Shaping a minibinder against a PqqD family protein

The binder covers a patch of beta strands, with a little adjoining loop, on a PqqD family protein from Cytophagales. Leucine, valine and tyrosine side chains lie exposed there among polar and acidic ones. The binder is a helical protein of 94 residues. All structures and binding effects here are inferred by computation, not observed in experiments.

Target sequence: MIYTINSERILFTQLVEEGVVYDTMKNEYVTLNETFFKILKGIDQGKSSREIVAALCQEYNITQDECLRETNEALKVLEEKAYIKVNG

Starting binder: SKFRFQKRVMDEIEEIFKEYERRAEAGEDREELGREVLERLREVWRRFKAEVRREGDPDLAHALDVAFAIAYLKAKHYGLSEEFLRELEELMAQ

At the start, the binder's third helix makes most of the contacts, running from target Glu18 and Leu15 across Val20 to Tyr22 and Thr24. Its first helix joins in at target Tyr29. Each variant is made from, and compared with, the best design so far, called the incumbent. All mutations are in the binder.

The first variant changes Glu14 to Ile, in the first helix, and ranks far worse. Glu14 hydrogen-bonds to target Tyr29, which an isoleucine side chain cannot do. Losing a polar group here may be the cost, but the variant has no reliably predicted pose from which to read new contacts.

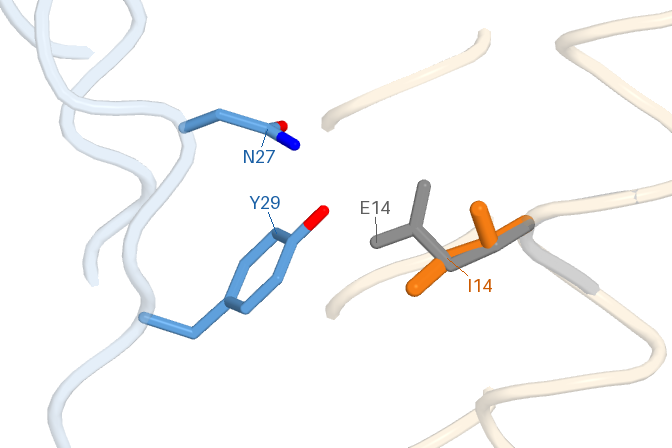
Glu14 to Ile, overlaid on the earlier pose near target Asn27 and Tyr29, with the old side chain gray, the new one orange and target residues blue. The close-ups each come from a single predicted structure, whose polar contacts are dashed; the text counts only contacts that most of the models share.

Changing His62 to Arg and His77 to Tyr makes binding far less likely, by the model. The histidines sit at opposite ends of the third helix, where His62 hydrogen-bonds to target Glu18 and His77 rests against target Tyr22 and Thr24. Both replacements are larger and may fit poorly, though their effects cannot be separated.

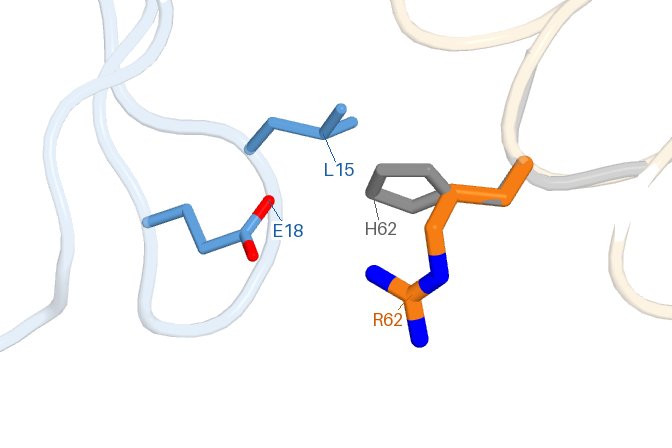
His62 to Arg, overlaid on the earlier pose, with target Leu15 and Glu18.

With Asp65 to Tyr, in the third helix, the design ranks far worse. Asp65 lies against target Leu15. A ring might seem a better neighbor for leucine than a carboxylate, yet the model can no longer place the binder with confidence. Perhaps the site does not suit so much bulk.

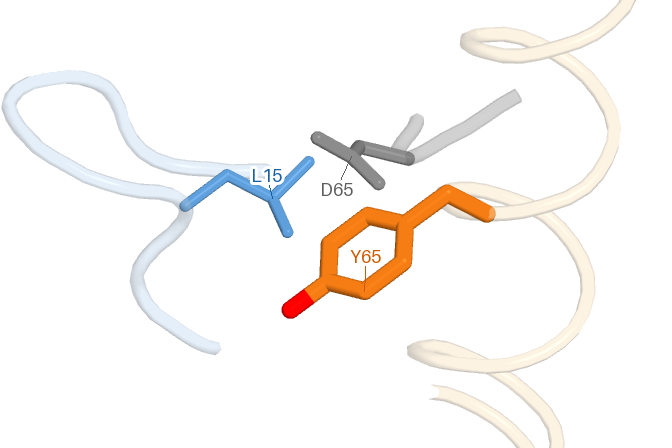
Asp65 to Tyr beside target Leu15.

The next variant pairs Trp45 to Leu with Lys74 to Met, and it ranks worse. Lys74, in the third helix, leans on target Tyr22 and hydrogen-bonds to target Tyr29, while Trp45, in the second, has no consistent contact with the target. The new pose is uncertain. Losing the lysine's amino group could matter, as could removing a large ring that may support the binder's own fold.

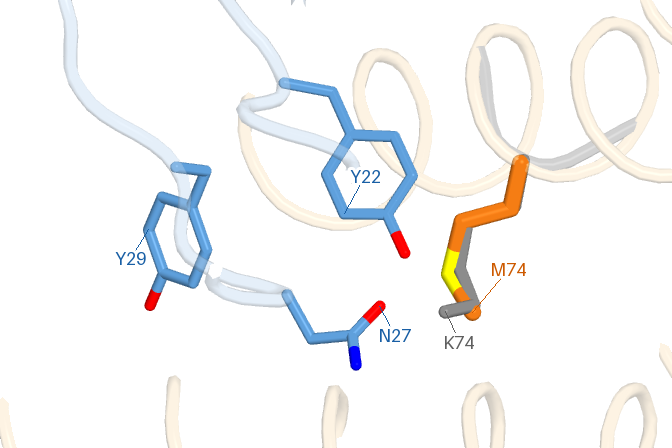
Lys74 to Met with target Tyr22, Asn27 and Tyr29.

Leu38 to Met together with His77 to Arg ranks far worse. Leu38 is a second-helix residue outside the regular interface. At position 77, a long, charged chain replaces the compact ring that meets target Tyr22 and Thr24. That is a plausible cause, though no dependable pose emerges to check it.

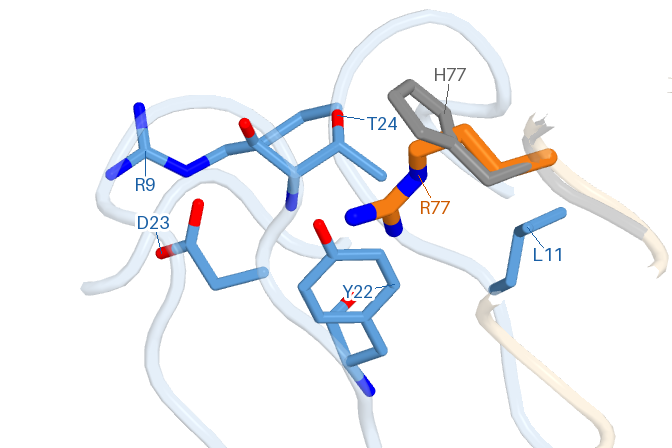
His77 to Arg, overlaid on the earlier pose, with target Arg9, Leu11, Tyr22, Asp23 and Thr24.

On its own, His62 to Asn leaves the design less likely to bind, by the model. Asparagine can donate a hydrogen bond, as His62 does to target Glu18, but it is shorter and cannot take on a positive charge. The new contacts are unresolved, but polarity alone seems insufficient here.

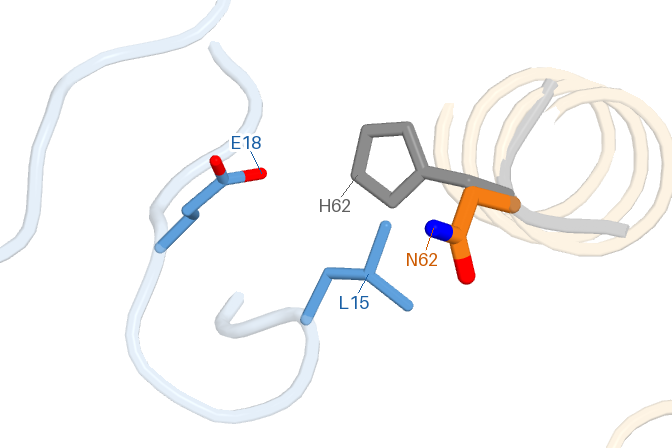
His62 to Asn, overlaid on the earlier pose, near target Leu15 and Glu18.

Mutating His77 to Gly gives a far worse ranking. Glycine leaves no side chain to cover target Tyr22 and Thr24, and its flexibility tends to weaken helices. Either effect could explain why the binder finds no settled position.

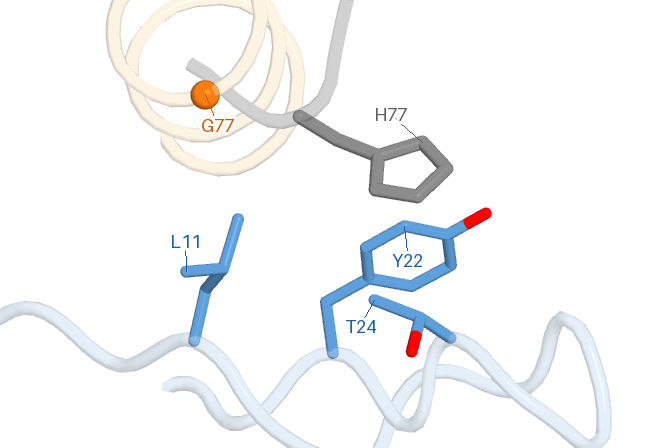
His77 to Gly with target Leu11, Tyr22 and Thr24.

A variant combining Lys7 to Tyr, Pro58 to Glu and His77 to Arg ranks far worse. Neither Lys7 in the first helix nor Pro58 at the start of the third keeps contact with the target. Suspicion again falls on losing the histidine ring beside target Tyr22, although arginine is not tested alone.

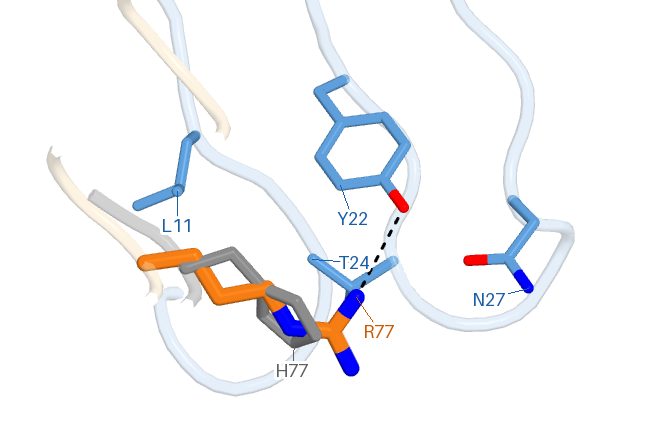
His77 to Arg among target Leu11, Tyr22, Thr24 and Asn27.

With Glu14 to Phe and Tyr72 to Leu, the model finds binding far less likely. Tyr72, in the third helix, only grazes target Thr13, whereas Glu14 has its hydrogen bond to target Tyr29. Like isoleucine, phenylalanine cannot make that bond, which suggests a preference for polarity at position 14, though the other mutation may contribute.

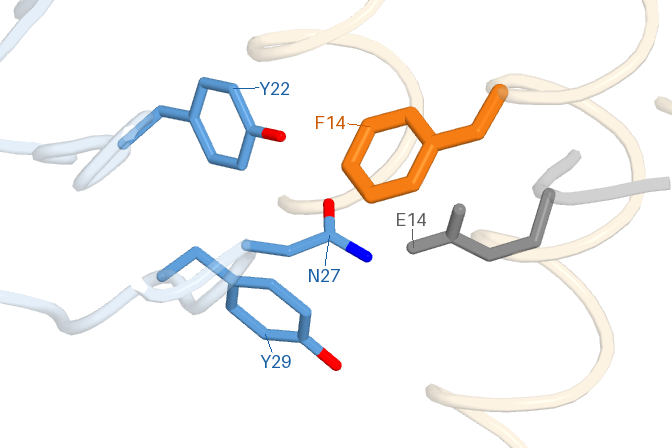
Glu14 to Phe near target Tyr22, Asn27 and Tyr29.

Glu14 to Leu, His62 to Tyr and Ile70 to Gln together rank far worse. They replace hydrogen-bond partners of target Tyr29 and Glu18, and put a polar amide where Ile70, in the third helix, presses on Tyr29. Any of these could hurt, and there is no trustworthy pose to distinguish them.

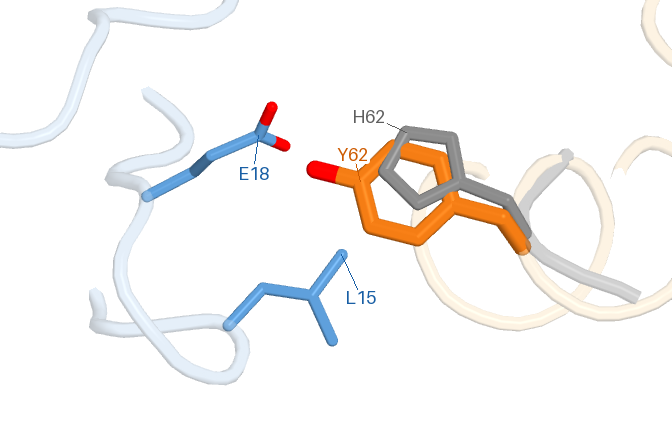
His62 to Tyr, overlaid on the earlier pose, beside target Leu15 and Glu18.

Changing Leu73 to Glu makes predicted binding far less likely. From the third helix, Leu73 reaches into the middle of the patch, touching target Leu11, Phe12, Thr13, Val20, Val21 and Tyr22. A carboxylate there would probably have to shed water with no opposite charge to compensate. The starting design is still the incumbent.

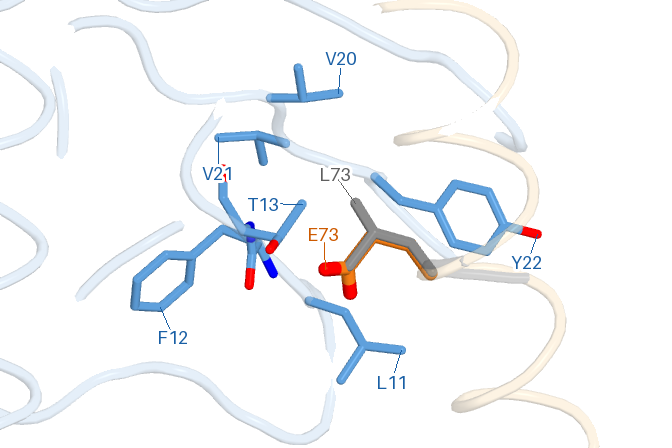
Leu73 to Glu, overlaid on the earlier pose, with target Leu11, Phe12, Thr13, Val20, Val21 and Tyr22.

Mutating Ile70 to Val gives a far better ranking, and this variant becomes the incumbent. Valine is one carbon smaller and still touches target Tyr29, but the surrounding contacts shift. Tyr29 gains a hydrogen bond from binder Gln6 and packing from binder Val66, while losing its hydrogen bonds to binder Glu14 and Lys74. Glu14 now bonds to target Asn27, and binder Leu73 loses touch with target Val21. The smaller side chain may let the helices settle more comfortably around the tyrosine while keeping the contact nonpolar, as glutamine would not.

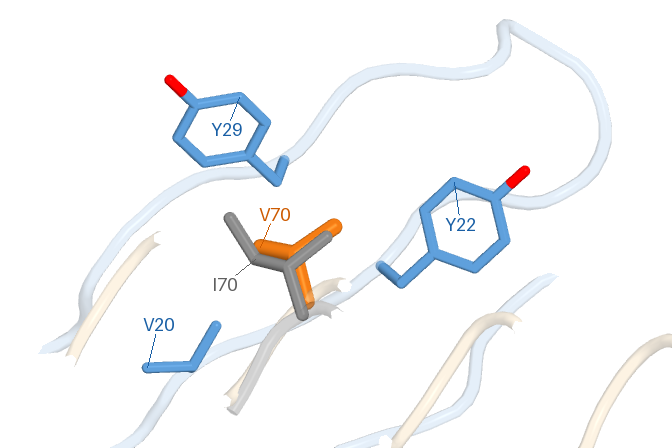
Ile70 to Val with target Val20, Tyr22 and Tyr29.

Adding His62 to Tyr, Leu73 to Val and Lys76 to Arg produces a variant that ranks far worse and is dropped. Lys76, in the third helix, merely brushes target Leu11. Likelier causes are the loss of the histidine that bonds to target Glu18 and valine's shorter reach into the central patch, but the binder's placement is too uncertain to tell.

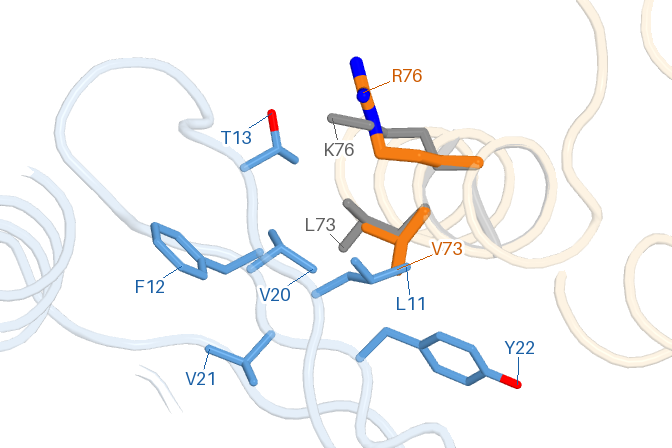
Leu73 to Val and Lys76 to Arg, overlaid on the earlier pose, with target Leu11, Phe12, Thr13, Val20, Val21 and Tyr22.

Gln6 to Glu with Lys74 to Met is more likely to bind, by the model, and both mutations are kept. In the first helix, Glu6 retains the hydrogen bond to target Tyr29 and now also lies against that residue. Met74 stays on target Tyr22 but gives up the hydrogen bonds that the previous incumbent's Lys74 makes to target Tyr22 and Asn27. Binder Glu14 loses its bond to Asn27 too. Improved packing, or no longer having to partly bury a lysine, may outweigh those losses. The earlier setback with Met74 could therefore reflect its partner mutation at Trp45 or its different surroundings.

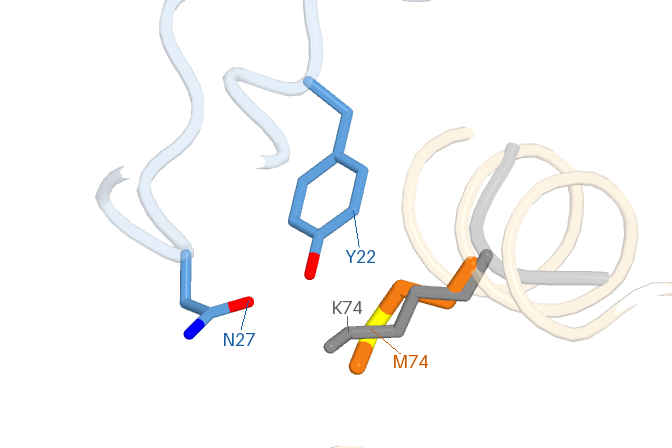
Lys74 to Met beside target Tyr22 and Asn27.

Phe3 to Glu, Ala69 to Thr and Lys76 to Ile together rank better, and all pass into the incumbent. Position 3, in the first helix, has no stable target contact before or after. Thr69, in the third, sits on target Val20 as alanine does. Ile76 makes a real packing contact with target Leu11, which lysine only skims. That nonpolar pairing is an appealing explanation, but no mutation here can be credited alone.

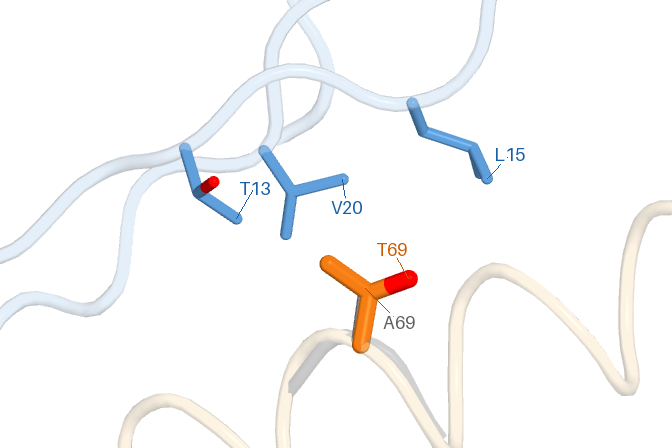
Ala69 to Thr with target Thr13, Leu15 and Val20.

With Met10 to Val and Asp65 to Phe, the design ranks worse, so the incumbent stands. Val10, in the first helix, keeps methionine's contact with target Tyr29, and Phe65 keeps aspartate's with target Leu15, but binder Val66 no longer reaches Tyr29. Either mutation might nudge the helices out of their favored position, and the result echoes that of tyrosine at position 65.

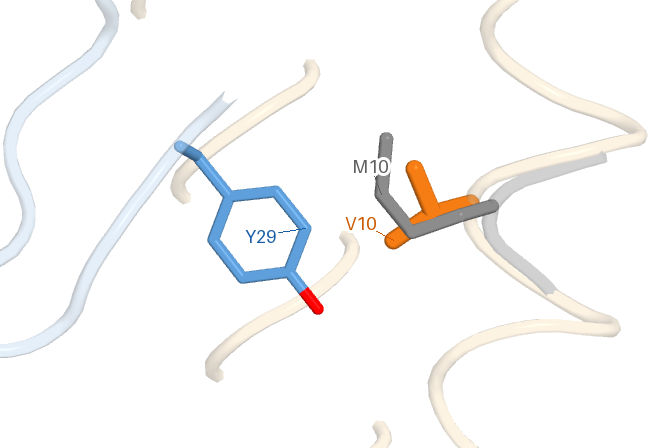
Met10 to Val beside target Tyr29.

The best design overall carries Phe3 to Glu, Gln6 to Glu, Ala69 to Thr, Ile70 to Val, Lys74 to Met and Lys76 to Ile. It ranks far better than the start, and its interface is predicted with confidence.

Final binder: SKERFEKRVMDEIEEIFKEYERRAEAGEDREELGREVLERLREVWRRFKAEVRREGDPDLAHALDVAFTVAYLMAIHYGLSEEFLRELEELMAQ

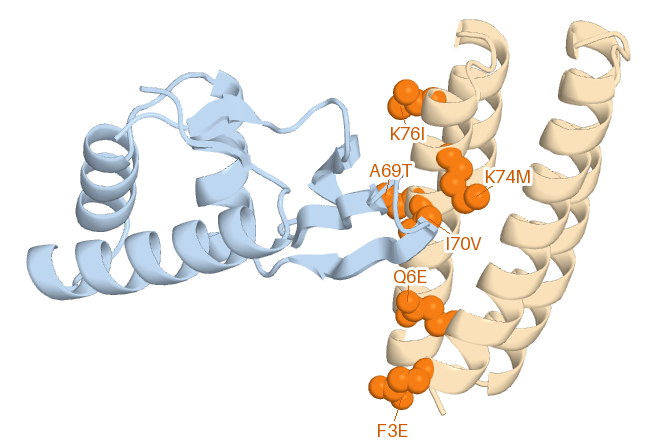
The whole final complex, with the target pale blue, the binder pale orange and side chains that differ from the start as orange spheres.

Against this target, the predictions favor a helix laid across the strands with carefully sized nonpolar side chains. Binder Leu73 fills the center, and valine is strongly preferred to isoleucine at position 70. Target Tyr29 is surrounded by binder Met10, Val66 and Val70, with Glu6 supplying a hydrogen bond. Binder Thr69, Met74 and Ile76 cover target Val20, Tyr22 and Leu11 respectively, though they, like Glu6, are supported only in combinations.

At the ends of that helix, the predictions favor keeping histidine: binder His62 for its hydrogen bond to target Glu18, and His77 for its ring against target Tyr22 and Thr24. They argue against a negative charge at binder position 73, glycine at 77 and an aromatic ring in place of the small Asp65. They also disfavor a hydrophobic residue at 14, although that is tested only in the starting design, where Glu14 still bonds to target Tyr29.